# Single edits to a nanobody against a RelE/StbE family toxin

The target, an addiction module toxin of the RelE/StbE family from Chloroflexota: MTYRLKLTRQARAEIDTLPGNMRQRIRRTIAQLAENPRPDNAKALRGELRGYYRVRIEAYRIIYTVDDDVVVVEVVRVAKRSPRTYDHL

The starting nanobody: EVQLLESGGGLVQPGGSLRLSCAASGRFDTSYLMGWFRQAPGKGREFVATITGPLLNTYYGDSVKGRFTISRDNSKNTAYLQMNSLRAEDTAVYYCAAGSIFARNLRPPEEYTYWGQGTQVTVSS

Folding the sequences together gives this model.
């Protein structure tokens, strides 16, 4: 089953500013979420962000939501985790 | 850039109610969480409530749980704070804020990037 992909305005802008090779890797990963929205390397976020998922690619994080009723994946953020970012993320 | 504009503050008697609004404009979308903080004279900014973007998850400070309700209309880019059973200690300037879902904790004010100018709420008999 293929999910529809939506990107927030901020996520689209963040992707557009990525270094070229990383931008392509991020785009491929997002496209793969349409085919499998909960891959083994995705982490369901806890606490205040319950219902959100995260996939890591090197220093970058893709934060997204999945709506199985309307079959949509919405990418909310794509951002680099700084060296001072907390380990559990 | 995101701009935030609060409205709805005023003077109310103890036990009364007020509804605050925060209209967001500029480069704003559901990627931002929206929250309310308050600051009484001589004090720091206290977390009141926050609401996430697409999922509308809500979180409240301990002092306002059960009395205040945060909501959000994504079609209007507006957050609301319904304040019921108001008390004298709720007297403060209330600030709307917008921030990133990358935050480890949604309570510290430093996790919020954009701020409104504030609206005064005074609870007095």
């Amino acid at each position: 089953m293929t999910y529809r992909l939506k990107l927030t305005r901020q996520a689209r802008a963040e992707i557009d500013t990525l270094p070229g090779n990383m931008r392509q890797r991020i785009r491929r990963t997002i496209a793969q979420l349409a085919e499998n929205p909960r891959p083994d390397n995705a982490k369901a976020l806890r606490g205040e962000l319950r219902g959100y998922y995260r996939v890591r690619i090197e220093a970058y994080r893709i934060i997204y939501t999945v709506d199985d009723d309307v079959v949509v994946v919405e990418v909310v953020r794509v951002a680099k985790r700084s060296p001072r970012t907390y380990d559990h993320l | 850039e995101v701009q935030l504009l609060e409205s709805g503050g005023g003077l109310v008697q103890p036990g009364g109610s007020l509804r605050l609004s925060c209209a967001a404009s500029g480069r704003f979308d559901t990627s931002y969480l929206m929250g309310w903080f308050r600051q009484a004279p001589g004090k720091g900014r206290e977390f009141v409530a926050t609401i996430t973007g697409p999922l509308l998850n809500t979180y409240y400070g301990d002092s306002v749980k059960g009395r205040f309700t945060i909501s959000r209309d994504n079609s209007k880019n507006t957050a609301y704070l319904q304040m019921n059973s108001l008390r004298a200690e709720d007297t403060a300037v209330y600030y709307c804020a917008a921030g990133s879902i990358f935050a480890r904790n949604l309570r510290p004010p430093e996790e919020y990037t954009y701020w409104g100018q504030g609206t005064q709420v005074t609870v007095s008999s």

Numbering is sequential along each chain and follows no antibody scheme. The target site spans a helical stretch around R9 and Q10, strand residues including I63, T65 and R77, and the loop segments E48–Y52 and P83–L89. All structures and effects on binding are computational predictions, not measurements. Each candidate is compared with the baseline, the best design so far, initially the starting nanobody.

## 1. S100D

The edit makes S100 in the binder's CDR3 acidic. Its original contacts are unknown because the starting design cannot be placed reliably on the target. With S100D, predicted binding holds steady. The placement remains uncertain, and the baseline is kept.

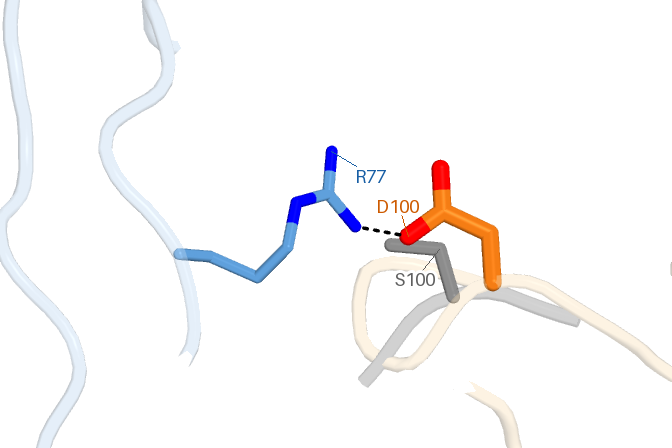
S100D near target R77, with the old side chain gray, the new one orange and target residues blue. These views use one predicted model apiece and draw its polar contacts as dashes; the discussion ignores those that don't recur across predictions.

## 2. F102L

Leucine replaces the aromatic F102 of CDR3, whose contacts are likewise undefined. Relative to the baseline, F102L makes the nanobody a better predicted binder. A credible pose emerges, with L102 resting against target I63 and R77 and forming a main-chain hydrogen bond with target Y86. The smaller side chain may fit this strand surface more easily. The edit is carried forward.

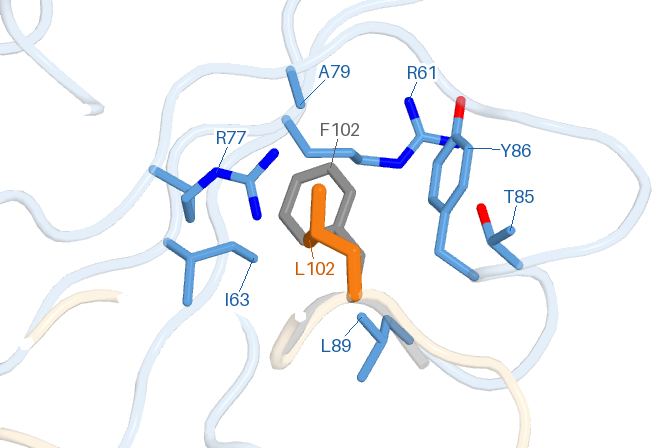
F102L with target residues including I63, R77 and Y86.

## 3. Y59L

In CDR2, Y59 lies against target G47 and E48 and hydrogen-bonds to their backbone. With Y59L, the binder may well bind the target more avidly, according to the prediction. L59 retains only the contact with E48, and binder I101 loses touch with target I63. These losses do not explain the gain, although they suggest that the tyrosine's hydrogen bonds are dispensable. Y59L joins the baseline.

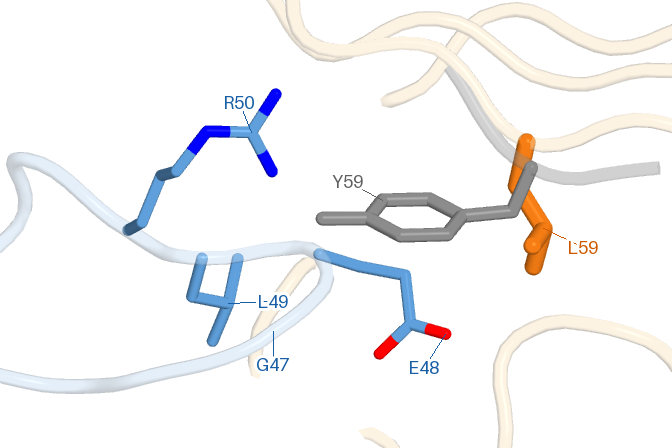
Y59L beside target G47 and E48.

## 4. L55H

L55 of CDR2 nestles against target G51, Y52 and T65. The computed effect of L55H on binding is strongly unfavorable. The binder no longer has a dependable pose, perhaps because a polar imidazole is a poor substitute for leucine on this uncharged patch. L55 stays.

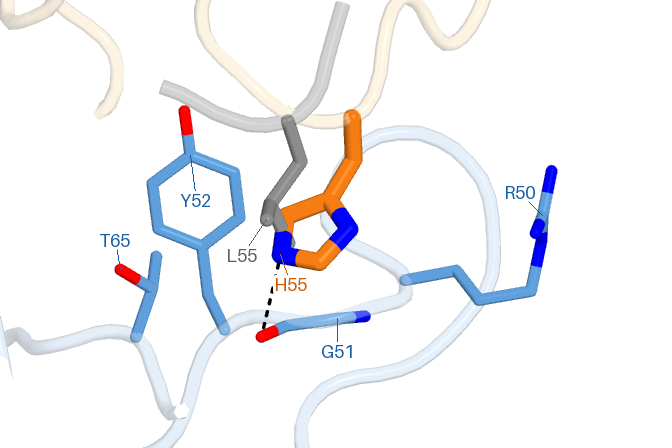
L55H with target G51, Y52 and T65.

## 5. L106M

L106 in CDR3 leans on target E48. In the model, the L106M variant looks like a better binder than the baseline. M106 contacts both E48 and L49, while binder T52 gains a hydrogen bond to target Y52 and binder P54 settles against the same tyrosine. The longer, flexible methionine probably reaches further along the target loop and may help seat CDR2. The baseline becomes F102L/Y59L/L106M.

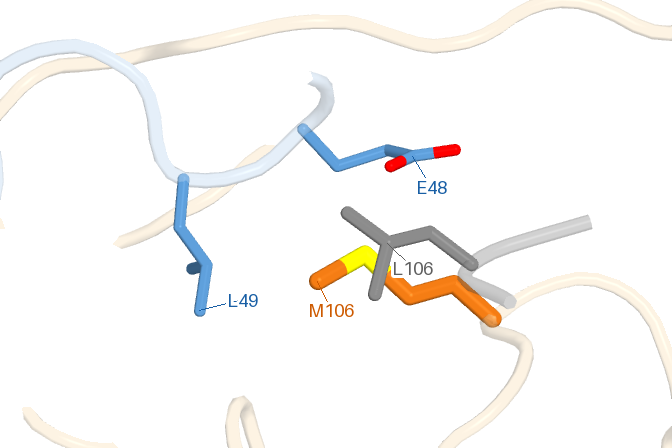
L106M next to target E48 and L49.

## 6. L102F

This edit restores phenylalanine at binder position 102, where leucine now touches target R77 and L89. With L102F, predicted binding weakens. Yet the ring reaches target R61, I63 and A79 as well, its backbone hydrogen-bonds with target Y86, and binder I101 regains target I63. The contacts do not account for the decline, but the preference for leucine agrees with candidate 2. L102 is retained.

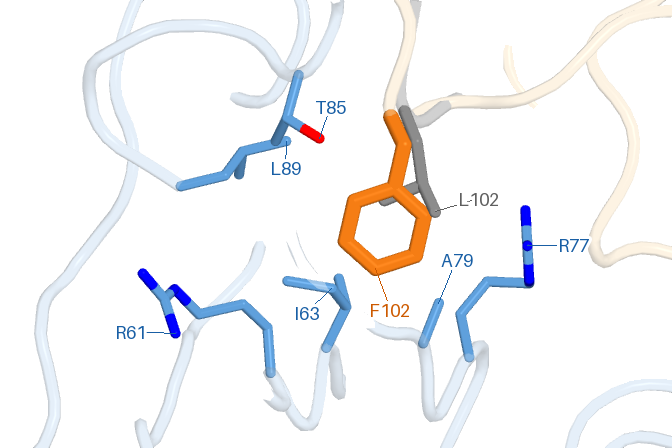
L102F among target R61, I63, R77, A79 and L89.

## 7. S31D

S31 in CDR1 sits against target T8 and Q10, hydrogen-bonding to the latter. S31D makes the nanobody a much poorer predicted binder than the baseline. No reliable placement survives. Aspartate is larger and costlier to shield from water, so it may not fit where serine does. The edit is dropped.

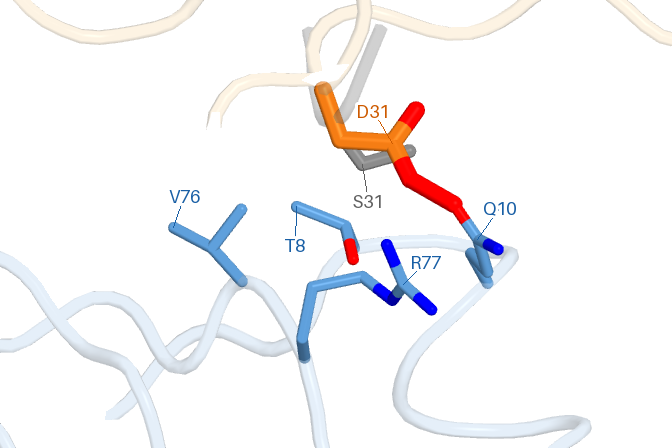
S31D near target T8 and Q10.

## 8. R104T

R104 of CDR3 forms a salt bridge with target D87 and a main-chain hydrogen bond with target R84. With R104T, the modelled binder may well hold the target less avidly. T104 makes no persistent contact, and binder L102 loses target L89. A short, neutral side chain cannot replace the charge pair, which probably helps secure the target's C-terminal loop. R104 stays.

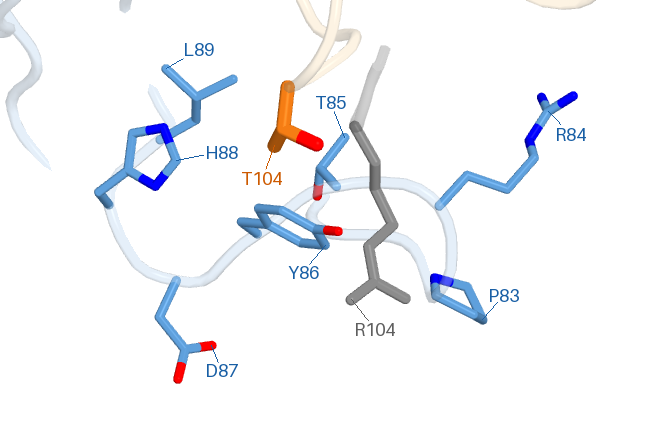
R104T beside the target loop containing R84, D87 and L89.

## 9. R27D

The edit reverses the charge of R27 in CDR1, which only grazes target R9 and A13. For predicted binding, R27D is strongly unfavorable. D27 does form a salt bridge with R9, but three hydrogen bonds disappear: binder G26 to target R9, binder D29 to the target Q10 backbone, and binder T52 to target Y52. The new charge pair seems to come at the expense of the surrounding geometry, and the baseline stands.

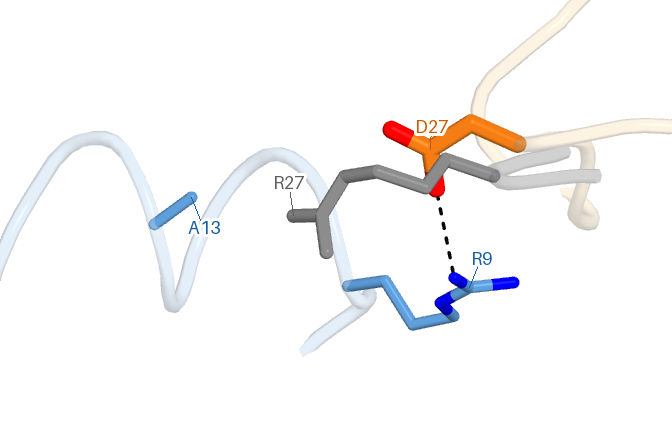
R27D with target R9 and A13.

## 10. D29S

D29 in CDR1 lies against target R9 and hydrogen-bonds to the backbone of R9 and Q10. The D29S variant looks like a far worse binder than the baseline in the prediction. S29 bonds instead to target E74, and binder S100 gains a hydrogen bond to target Q10. Meanwhile, binder G26 and T52 lose their hydrogen bonds to target R9 and Y52, and binder S31 no longer rests on Q10. Aspartate suits the exposed backbone amides at the start of a helix, so its removal plausibly lets the binder slip. D29 is kept.

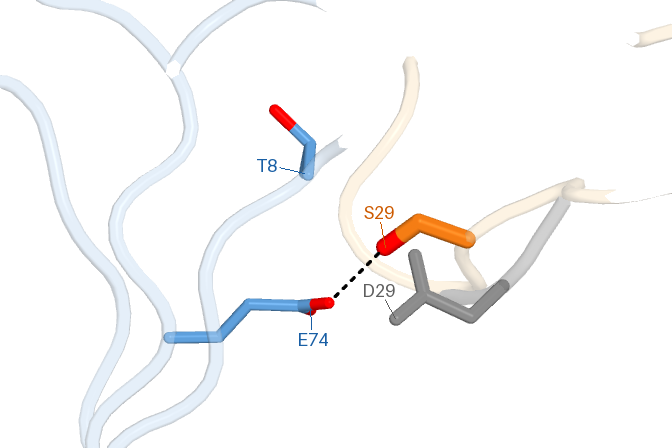
D29S near target T8 and E74, with the old binder superimposed on the new pose.

## 11. L102I

Isoleucine replaces its isomer at binder position 102, which contacts target R77 and L89. With L102I, computed binding weakens sharply, and the pose becomes uncertain. Since phenylalanine also does worse than leucine, shape appears to matter beyond hydrophobicity, and branching close to the backbone may fit badly here. Leucine remains.

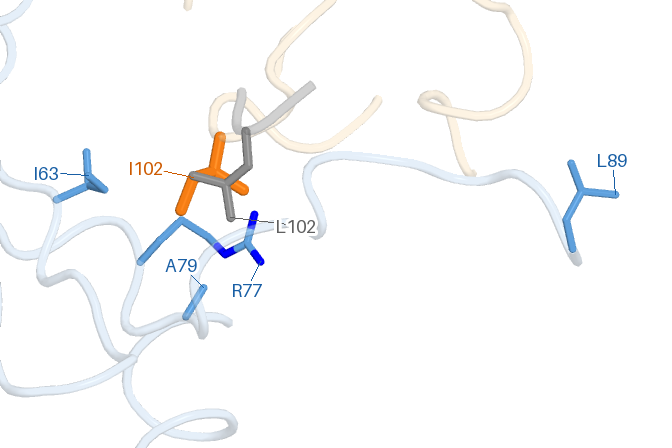
L102I with target I63, R77, A79 and L89.

## 12. A103T

A103 in CDR3 makes only glancing contact with target R84. Relative to the baseline, A103T gives a roughly equivalent predicted binder. T103 brushes target Y86, and binder R104 gains a contact with that tyrosine. This peripheral position seems to tolerate threonine without benefiting, so the baseline is unchanged.

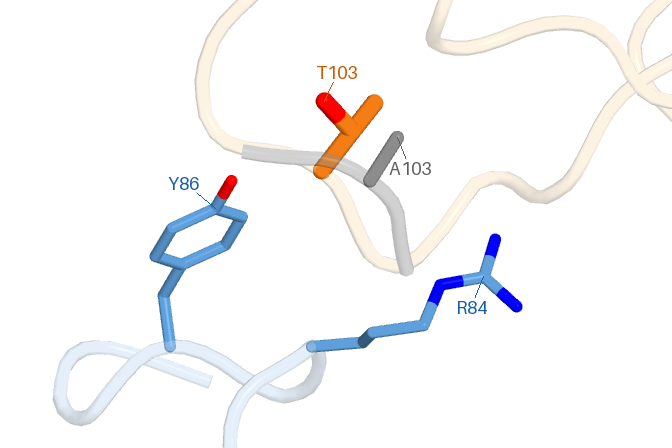
A103T near target R84 and Y86.

## 13. N57R

N57 of CDR2 hydrogen-bonds to the backbone of target E48 and R50. With N57R, the binder is expected to bind the target far less avidly. R57 lies against both residues but keeps only the hydrogen bond to R50, and it brings its positive charge close to that arginine's. Repulsion and the lost bond probably both contribute. N57 stays.

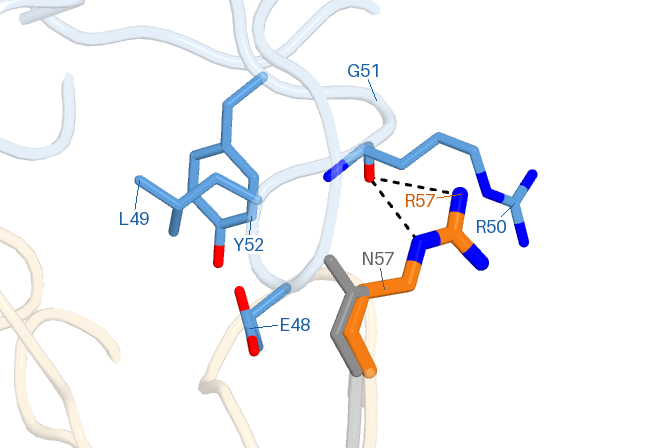
N57R along the target loop from E48 to Y52.

## 14. A103I

A bulkier hydrophobic residue replaces binder A103, at the fringe of target R84. The predicted effect of A103I is unfavorable. I103 still only skims R84, so the contacts offer no clear explanation. As with threonine, extra bulk finds little to engage, and the larger, nonpolar isoleucine may be harder to accommodate. Alanine is retained.

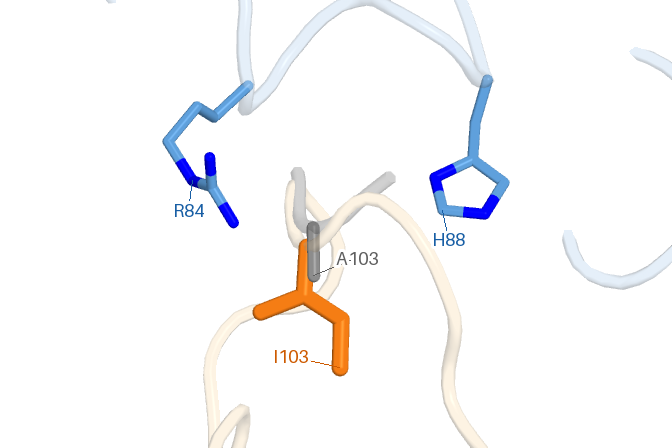
A103I near target R84 and H88.

## 15. G53K

G53 in CDR2 lightly touches target Y52. By computation, the G53K variant looks like a much worse binder than the baseline. It has no well-defined pose. Lysine may crowd the tyrosine or disturb a loop conformation that depends on glycine. The edit is discarded.

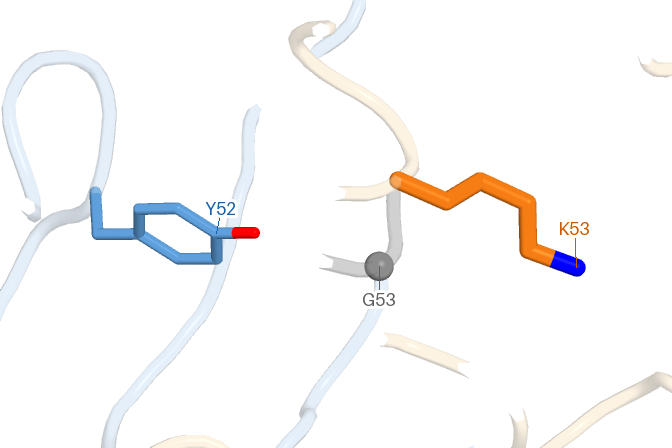
G53K beside target Y52.

## 16. S100W

In the baseline, S100 of CDR3 hydrogen-bonds to target R77. With S100W, predicted binding weakens greatly, and the binder can no longer be placed reliably. The indole may be too large for this position and removes the serine hydroxyl. Aspartate was tried only in a design that already lacked a pose, so it says little about what fits. S100 stays.

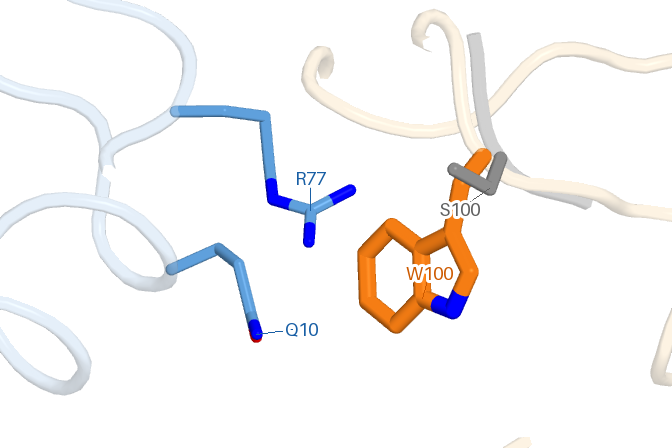
S100W with target Q10 and R77.

## The resulting design

The best design overall is F102L/Y59L/L106M: EVQLLESGGGLVQPGGSLRLSCAASGRFDTSYLMGWFRQAPGKGREFVATITGPLLNTLYGDSVKGRFTISRDNSKNTAYLQMNSLRAEDTAVYYCAAGSILARNMRPPEEYTYWGQGTQVTVSS

Its predicted binding is far better than that of the starting nanobody, although the modelled interface is only moderately certain.

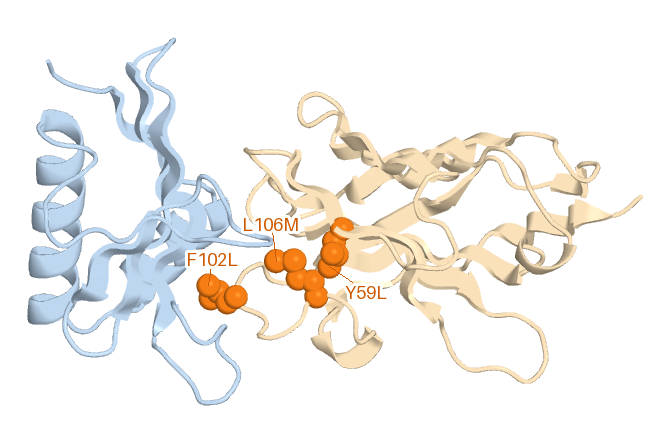
The whole final complex, with the target pale blue, the binder pale orange and side chains that differ from the start as orange spheres.

## What this target wants from a binder

The predictions favor a nonpolar center with specific side-chain shapes. Binder L102 suits target R77 and L89, while binder L55 covers target G51, Y52 and T65. Binder I101, never edited, contacts target L49, Y52, V76 and R77. Along the target's E48 loop, the preferred binder residues are leucine over tyrosine at 59 and methionine over leucine at 106.

Around this center, the models favor retaining the polar contacts: binder D29 and S31 at the start of the target's R9–Q10 helix, binder N57 on the backbone of target E48 and R50, binder S100 with target R77, and binder R104 with target D87.

The predictions argue against bulky residues at binder positions 53 and 100, aspartate at 27 or 31, histidine at 55, phenylalanine or isoleucine at 102, isoleucine at 103, and positive charge beside target R50. An added salt bridge or a broader contact surface is not enough to improve predicted binding, so each edit is best judged across the whole interface.